Mutations in an antibody Fv against a bacillary eL8/eL30/eS12/Gadd45 domain protein

The binder covers a patch of helices and adjoining loops on a ribosomal protein eL8/eL30/eS12/Gadd45 domain-containing protein from Bacilli. The patch mixes hydrophobic side chains with lysines, arginines and a few acidic residues. All structures and binding effects described here are computed, and nothing has been measured.

Target sequence: MNTNKWMSLLGLANRARKITSGEELAVKEIRNGKAKLILLSADASANTAKKVTDKCKSYRVPYKIVENREVLGNAIGKEARVVVAILDDGFAKKLLTLLD

Starting Fv: VH: QVQLVQSGAEVKKPGSSVKVSCKASGGSFEVALFSWVRQAPGQGLEWMGGILYILGRTNYAQKFQGRVTITADESTSTAYMELSSLRSEDTAVYYCARFDFVKDADGSGSYQAISIWGQGTTVTVSS VL: QSALTQPASVSASPGQSITISCTGTSSDIGRLDDVSWYQQHPGKAPKLLIFDVSKRPSGVSHRFSGSKSGNTASLTISGLQAEDEADYYCSSNAVAFSYVFGTGTKVTVL

In silico complex, binder last:
Amino acid sequence: MNTNKWMSLLGLANRARKITSGEELAVKEIRNGKAKLILLSADASANTAKKVTDKCKSYRVPYKIVENREVLGNAIGKEARVVVAILDDGFAKKLLTLLD
Amino acid sequence: QVQLVQSGAEVKKPGSSVKVSCKASGGSFEVALFSWVRQAPGQGLEWMGGILYILGRTNYAQKFQGRVTITADESTSTAYMELSSLRSEDTAVYYCARFDFVKDADGSGSYQAISIWGQGTTVTVSS
Amino acid sequence: QSALTQPASVSASPGQSITISCTGTSSDIGRLDDVSWYQQHPGKAPKLLIFDVSKRPSGVSHRFSGSKSGNTASLTISGLQAEDEADYYCSSNAVAFSYVFGTGTKVTVL
Repeated sequence: MNTNKWMSLLGLANRARKITSGEELAVKEIRNGKAKLILLSADASANTAKKVTDKCKSYRVPYKIVENREVLGNAIGKEARVVVAILDDGFAKKLLTLLD
Repeated sequence: QVQLVQSGAEVKKPGSSVKVSCKASGGSFEVALFSWVRQAPGQGLEWMGGILYILGRTNYAQKFQGRVTITADESTSTAYMELSSLRSEDTAVYYCARFDFVKDADGSGSYQAISIWGQGTTVTVSS
Repeated sequence: QSALTQPASVSASPGQSITISCTGTSSDIGRLDDVSWYQQHPGKAPKLLIFDVSKRPSGVSHRFSGSKSGNTASLTISGLQAEDEADYYCSSNAVAFSYVFGTGTKVTVL
């Protein structure tokens, strides 16, 4: 019956082309101020998790941890993804509410 | 399973307005992206516009800008499309439709396609 | 404001294969990574056959396949059957939450 609402909304953000994925691209969007929210899988490597969360803290970008890379990738219609950046403030604010 | 049930057929005079309803059952209305698509007799599918309810965002095809209004009411799980200043060429079947997550056999999927359609509402504009 | 151009009609005999083209006419549509295909029988709502260029939803026959090359997506129907006689539409996401349908192709089974 149910798809998790945050997964549905993230999928729609991807349809709207307001998502990018991958450690390097996410860090780039954090640095240039375009990333409004970062989603990070719980099974990210220690190195990736530290790099991404350190950048989020430095640039005051919120982040949330989600179950695993398969869940995160499936939400955007892809194979496993470790890091996703949301590039739209409206989607980011609502995703934060749904992930609370 | 999400289902969309539309209001019944309408006969309208030129210059009037029509408002078609689309009641959703199943799935989450809050995160729904509804679209309205019409099809004149013997013609192709024509996207009119849509609404992403949770963000309060609407978008309309240029052809209908200024004549169409798309709204939604979560309390009744209903989306609406109103078309004003009707003309005979507005005679068509009007579909509400929804993007939903679609999976293939391998479990891969996306929200890139309209996957759920209402039954259609025939609107006839004649004097 | 983008258009997807399809041939008006295609016909073939049962058992043959046909291919329906869908060509974008603007740079926003030219990527075509999100092409879907719909089948519509008379009097019925469209049915999703293919999404994301080449993926088939569960329950859609393997006789339907999708591909793309450059600015053109293609739907192939192999082993043509009488029930495949219908109208077929491609579609793509346009900018800013927009959606666009192709011009439509009537498939006739001879």

Binder residues carry H: for the heavy chain or L: for the light chain, while target residues have no prefix. Numbering runs sequentially along each chain rather than following an antibody scheme.

At the start, CDR-H2 lies against Leu9, Gly90, Phe91 and Lys94, with a salt bridge from H:Arg57 to Asp88. In CDR-H1, H:Glu30 pairs with Lys5. CDR-H3 covers Ser8, Gly11, Leu12 and Arg15, and the light chain meets Arg15, Ala16, Arg17 and Phe91. This design is the first running best.

1. H:Leu55→Ser/H:Gly109→Leu is expected to be a much weaker binder than the start. The original leucine, in CDR-H2, rests on Gly90, Phe91 and Lys94, while the CDR-H3 glycine only grazes Gly77. The mutant has no reliable modelled pose. A small, polar serine probably leaves the hydrophobic patch uncovered, although the loss of a flexible glycine may also contribute.

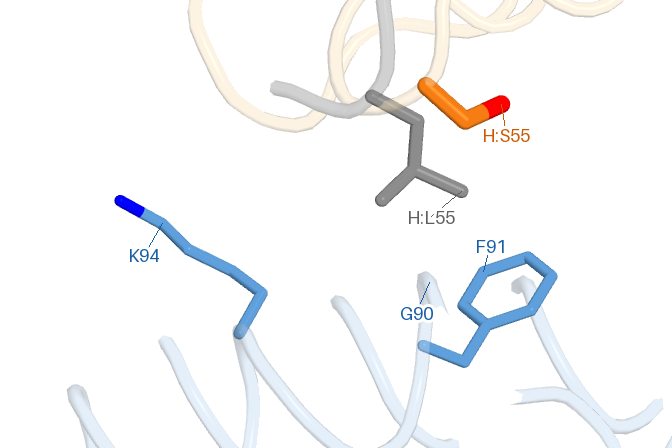
H:Leu55→Ser beside target Gly90, Phe91 and Lys94, with the old side chain in gray, the new one in orange and target residues in blue. Only one of the repeated predictions is pictured each time, with dashes for its possible hydrogen bonds; some don't hold up in repeat predictions, and the text doesn't count them.

2. With H:Leu52→Asp/H:Ser108→Arg, computed binding goes down sharply. H:Leu52 is another CDR-H2 contact with Phe91, whereas H:Ser108 in CDR-H3 hardly reaches Gray-area contact range of Gly77. The mutant cannot be placed with confidence. Putting a carboxylate against an aromatic ring is a likely cost, but its effect cannot be separated from that of the arginine.

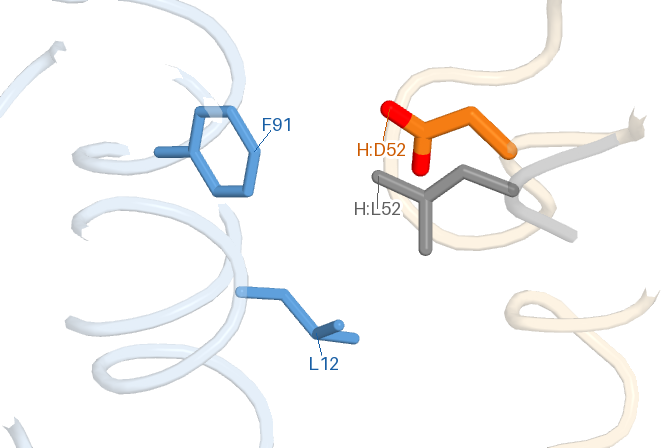
H:Leu52→Asp near target Leu12 and Phe91, with the mutant laid onto the earlier design's pose.

3. H:Leu55→Ser/H:Gln112→Asp scores far below the running best, which is still the starting design. The mutant gives up the leucine over Phe91 and a CDR-H3 glutamine lying against Arg15, and its pose is uncertain. Aspartate might seem a good partner for arginine, yet the pair fares as badly as mutant 1. The shared serine is the simplest suspect.

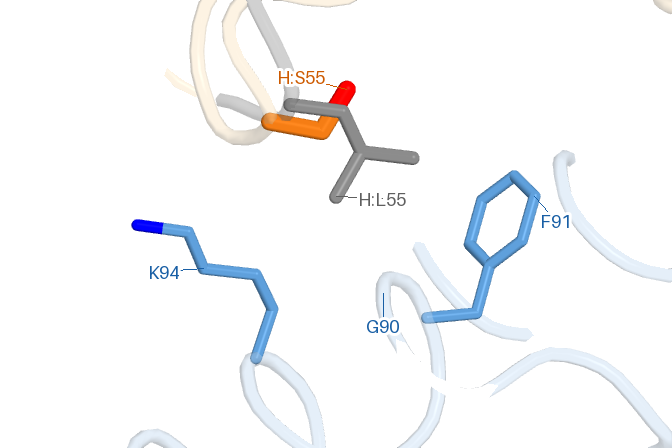
H:Leu55→Ser with target Gly90, Phe91 and Lys94.

4. H:Phe101→Arg/L:Ala94→Val is predicted to strengthen binding and becomes the running best. In CDR-H3, the phenylalanine only brushes Asn74, whereas arginine hydrogen-bonds to it and lies along Ser8. A long side chain with a polar tip appears to suit this polar edge. The CDR-L3 valine makes faint contact with Arg17, where alanine has no lasting contact. Nearby, H:Tyr111 trades its packing on Ser8 and Leu12 for packing and a hydrogen bond at Gly77, and H:Gln112 gains a bond to the Ser8 backbone. The changes center on CDR-H3, but neither mutation is tested alone.

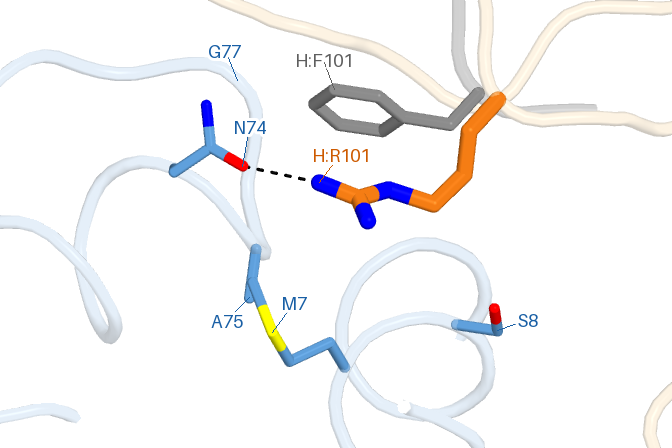
H:Phe101→Arg among target Met7, Ser8, Asn74, Ala75 and Gly77.

5. H:Leu55→Lys/H:Arg57→Tyr is predicted to weaken binding greatly. It alters two CDR-H2 contacts at once, the leucine on Gly90, Phe91 and Lys94 and the salt bridge to Asp88. No dependable pose emerges. Lysine would bring positive charge close to Lys94, and tyrosine cannot form the ion pair, so either could be responsible.

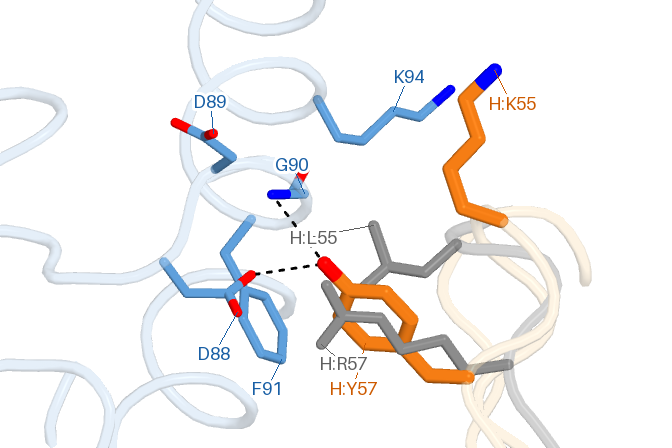
H:Leu55→Lys/H:Arg57→Tyr beside target Asp88, Asp89, Gly90, Phe91 and Lys94.

6. Computed binding goes down with H:Leu33→Val/H:Gln112→Tyr. The shorter valine in CDR-H1 still touches Leu12. Tyrosine keeps the glutamine's contacts with Ser8, Gly11, Leu12 and Arg15, and it adds packing on Arg15, as does H:Phe99. However, H:Ser28 leaves Lys5, and backbone-directed hydrogen bonds are lost from H:Tyr111 to Gly77 and from L:Asn93 to Arg15. The larger ring may fit at its neighbors' expense.

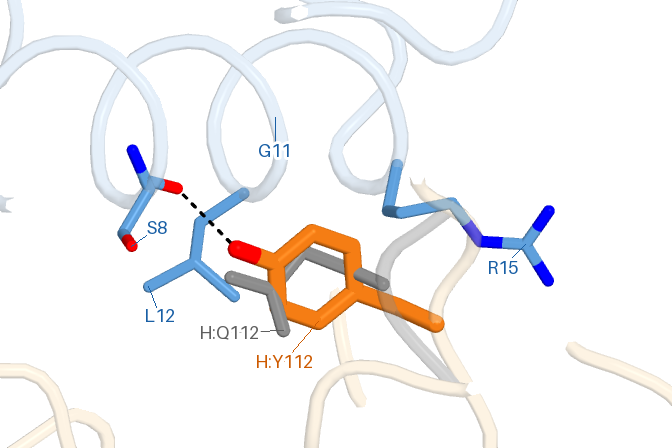
H:Gln112→Tyr with target Ser8, Gly11, Leu12 and Arg15.

7. L:Leu32→Tyr/L:Phe97→Trp scores above the running best and replaces it. The CDR-L1 leucine has no persistent contact, but tyrosine lies against Arg17, and aromatic rings are good partners for arginine. In CDR-L3, tryptophan packs only on Ala16, where phenylalanine also covers Leu12 and Arg15. H:Phe99 gains packing on Arg15 and L:Asn93 on Arg17, while H:Tyr111 loses its bond to Gly77. Better coverage of Arg17 is a plausible source of the gain, though the two mutations share the credit.

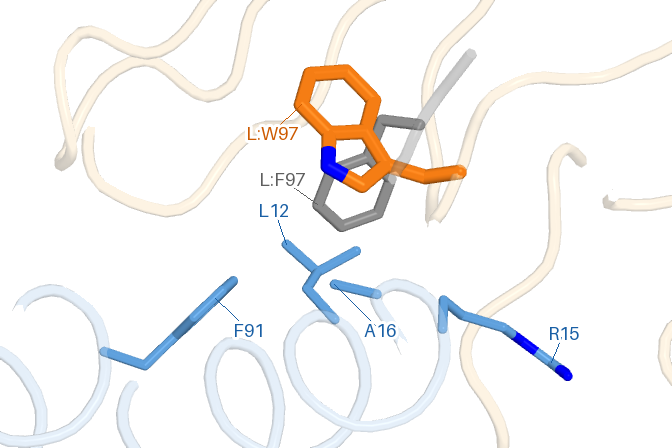
L:Phe97→Trp near target Leu12, Arg15, Ala16 and Phe91.

8. H:Tyr111→Ser/L:Val95→Asp is expected to be a stronger binder and is carried forward. The tyrosine sits on Gly77, whereas serine only skims Arg15, Ile76 and Gly77. Its neighbor H:Ser110 now forms backbone-to-backbone hydrogen bonds with Asn74 and Gly77, and L:Lys55 bonds to the Gly77 backbone. Removing the ring may let CDR-H3 settle closer, outweighing the lost packing of H:Phe99 on Arg15 and L:Asn93 on Arg17. The CDR-L3 aspartate, like valine, is barely in contact with Arg17, although its charge may suit this basic area.

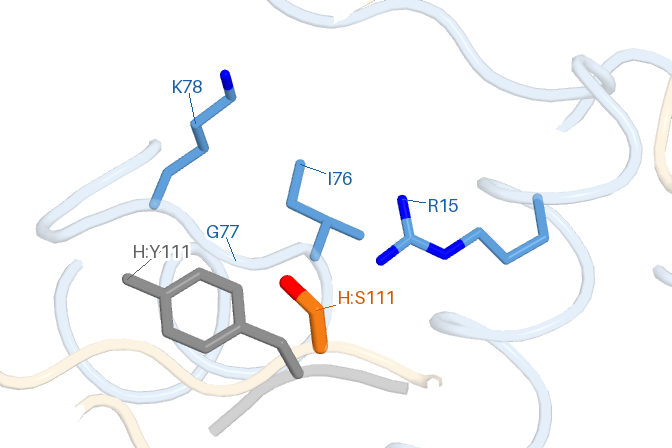
H:Tyr111→Ser beside target Arg15, Ile76, Gly77 and Lys78.

9. H:Ser108→Arg/L:Asp34→Arg scores far below the running best, now mutant 8. Position H:108 exchanges a backbone hydrogen bond to Asn74 for a salt bridge with Glu79. In CDR-L1, the aspartate's salt bridge to Arg15 gives way to two neighboring positive charges, despite a new bond to the Asn14 backbone. L:Asp52 also loses its salt bridge to Arg15, L:Asn93 loses its bonds to Arg15 and Arg17, and L:Arg31 ends up near Arg17. Charge repulsion and the broken network probably outweigh the new ion pair.

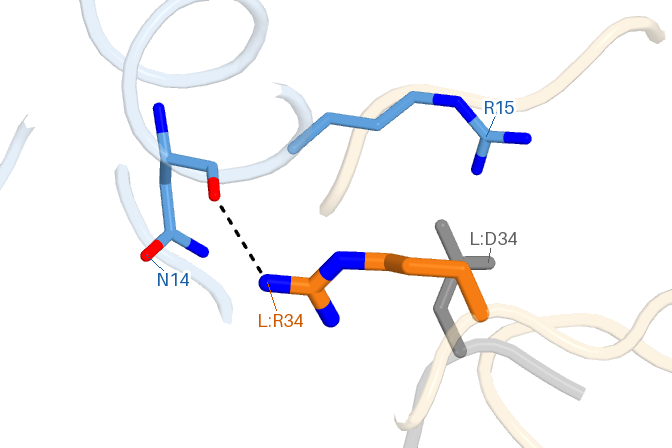
L:Asp34→Arg next to target Asn14 and Arg15.

10. H:Ser108→Tyr/L:Tyr99→His is predicted to weaken binding. The new tyrosine only grazes Asn74 and Glu79, without the serine's backbone bond to Asn74. In CDR-L3, histidine loses the light touch that L:Tyr99 has on Arg15. L:Ala96 comes off Arg17 and L:Trp97 loses a backbone bond to Arg15. Gains between L:Asp34 and Arg17 and between L:Trp97 and Phe91 apparently do not compensate.

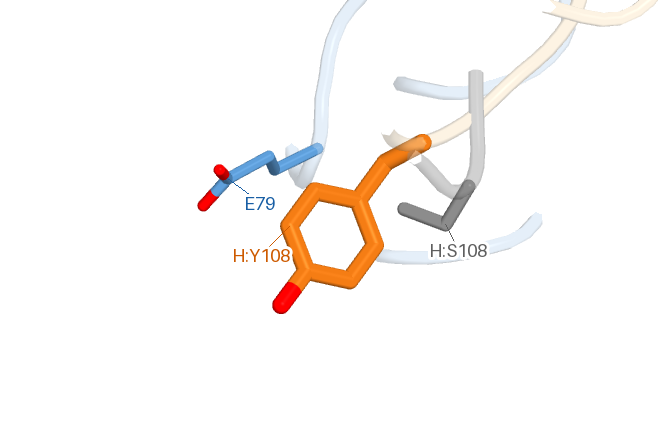
H:Ser108→Tyr near target Glu79.

11. For H:Ser111→Gly/L:Asp34→Arg, computed binding goes down steeply. The serine makes only marginal contacts, while the aspartate packs against Arg15 and pairs with its charge. No trustworthy pose is found for the mutant. Glycine could loosen CDR-H3, but the charge reversal shared with mutant 9 is the more likely cause.

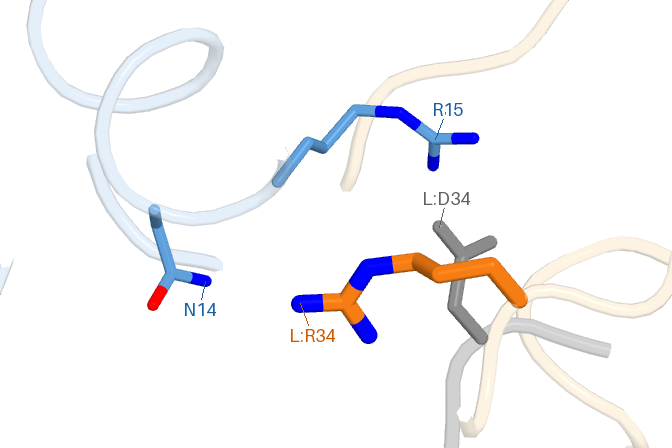
L:Asp34→Arg with target Asn14 and Arg15.

12. H:Ile54→Leu/H:Ser108→Phe is expected to be a weaker binder than the running best. The CDR-H2 leucine keeps the isoleucine's contacts with Leu9 and Lys94, and phenylalanine keeps the backbone bond to Asn74. Only the packing of L:Ala96 on Arg17 disappears, so the contacts do little to explain the drop.

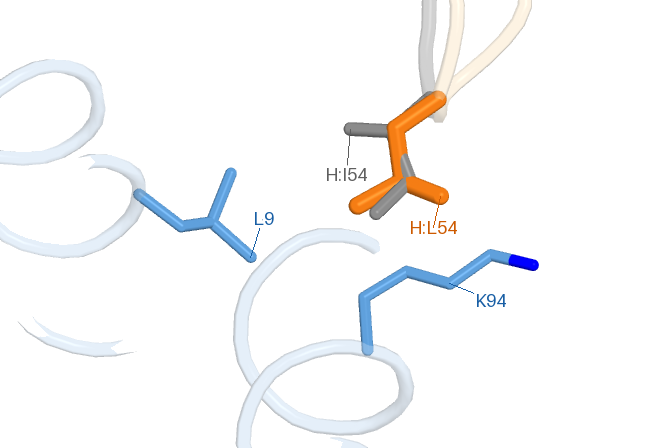
H:Ile54→Leu against target Leu9 and Lys94.

13. L:Tyr32→Ala/L:Ala96→Val scores below the running best. Alanine scarcely reaches Arg17, which the tyrosine covers, and the CDR-L3 valine keeps Ala16 but also lets go of Arg17. L:Asp33 gains a salt bridge to Lys78, but L:Arg31 approaches the like charge of Arg17. Backbone bonds from H:Ser108 and H:Ser110 to Asn74 and from L:Trp97 to Arg15 are lost. As in mutant 7, the result suggests that covering Arg17 is useful.

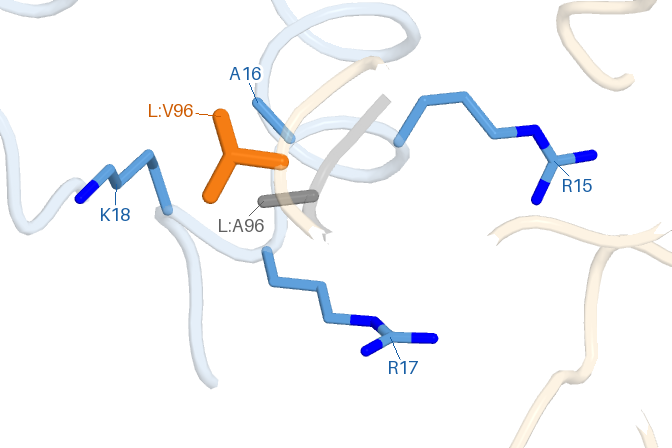
L:Ala96→Val beside target Arg15, Ala16, Arg17 and Lys18.

14. Computed binding goes down for L:Asn93→Ile/L:Val94→Leu, both in CDR-L3. Isoleucine packs on Arg15 and retains the backbone bond to Arg17, but it has no amide to replace the asparagine's bond to the Arg15 backbone. Leucine, like valine, remains peripheral. L:Asp34 gains a salt bridge to Arg17 but stops packing on Arg15, and L:Ala96 leaves Ala16 and Arg17. Polar pairing seems to serve this spot better than hydrophobic bulk.

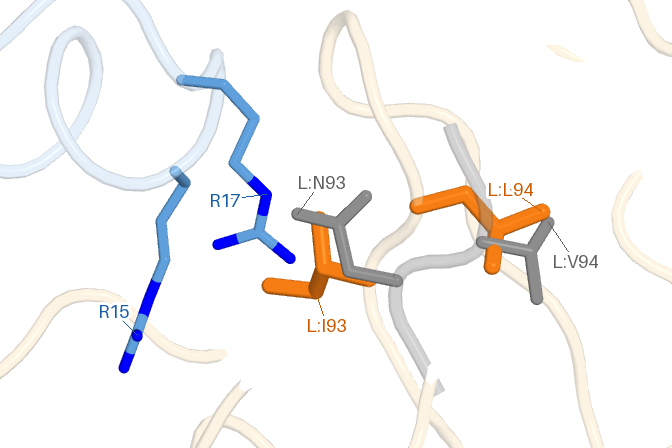
L:Asn93→Ile/L:Val94→Leu near target Arg15 and Arg17.

15. H:Gly109→Val/H:Ser111→Asn leaves predicted binding about the same, and the running best stays. Valine packs on Glu79 and asparagine on Gly77, where the earlier residues make only faint contacts. In exchange, the bonds from H:Ser110 to Asn74 and from L:Lys55 to Gly77 are lost, so the effects may cancel. The tolerance for valine here gives some further reason to suspect the serine in mutant 1.

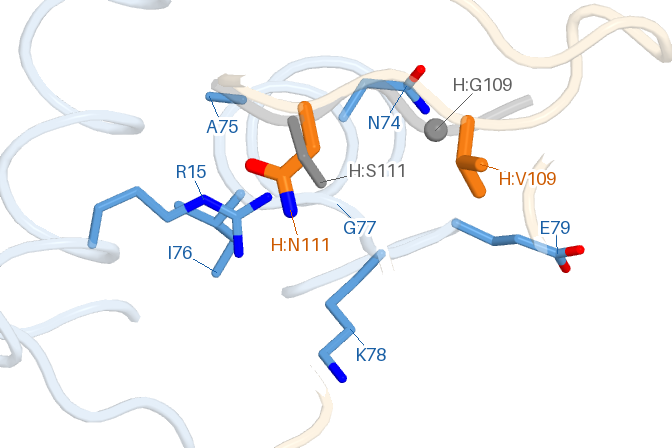
H:Gly109→Val/H:Ser111→Asn with target Arg15 and the stretch from Asn74 to Glu79.

16. H:Phe99→Leu/L:Tyr99→Arg is expected to be a far weaker binder. The CDR-H3 leucine still meets Leu12, as phenylalanine does, while arginine lacks the tyrosine's slight contact with Arg15. H:Ser111 gains a bond to Arg15 and L:Asp34 a salt bridge to Arg17, but H:Ser108 and H:Ser110 lose Asn74, and L:Asn93 loses its bond to Arg17. The two rings may support the surrounding loops, and extra positive charge near Arg15 may hurt. The contacts alone do not account for so large a fall.

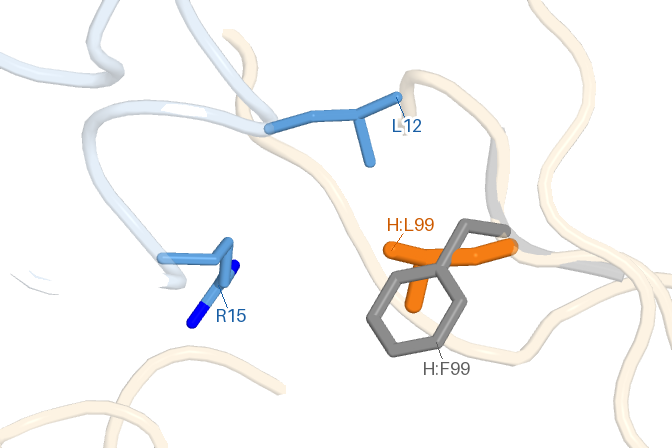
H:Phe99→Leu beside target Leu12 and Arg15.

The best design overall is mutant 8, which carries H:Phe101→Arg/H:Tyr111→Ser/L:Leu32→Tyr/L:Ala94→Val/L:Val95→Asp/L:Phe97→Trp. It is predicted to bind far more strongly than the start, and its interface is modelled with confidence.

Final Fv: VH: QVQLVQSGAEVKKPGSSVKVSCKASGGSFEVALFSWVRQAPGQGLEWMGGILYILGRTNYAQKFQGRVTITADESTSTAYMELSSLRSEDTAVYYCARFDRVKDADGSGSSQAISIWGQGTTVTVSS VL: QSALTQPASVSASPGQSITISCTGTSSDIGRYDDVSWYQQHPGKAPKLLIFDVSKRPSGVSHRFSGSKSGNTASLTISGLQAEDEADYYCSSNVDAWSYVFGTGTKVTVL

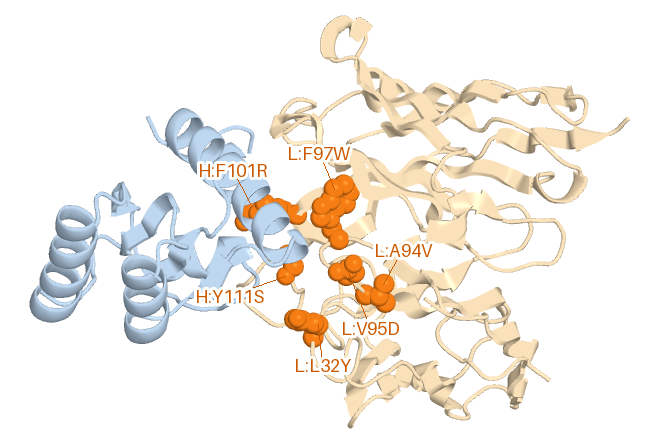
The final complex, with the target in pale blue, the binder in pale orange and side chains that differ from the start as orange spheres.

The predictions favor a binder that covers Leu9, Leu12, Phe91 and the stem of Lys94 with hydrophobic side chains, as H:Leu33, H:Leu52, H:Ile54, H:Leu55 and H:Phe99 do, flanked by salt bridges from H:Glu30 to Lys5 and from H:Arg57 to Asp88. Around Arg15 they favor acids at L:34 and L:52 and hydrogen-bonding amides at L:93 and H:112. Arg17 and Ala16 suit aromatic cover from L:Tyr32 and L:Trp97, with a small residue at L:96. Along Ser8, Asn74 and Gly77, the preference is for a long polar side chain at H:101 and compact residues at H:108 and H:111 that leave room for backbone hydrogen bonds.

Because every mutant changes two positions, these preferences remain inferences. The changes the predictions disfavor most are polar or charged replacements for the CDR-H2 leucines and new positive charge near Arg15, and every mutant with a large side chain at H:108 also scores lower.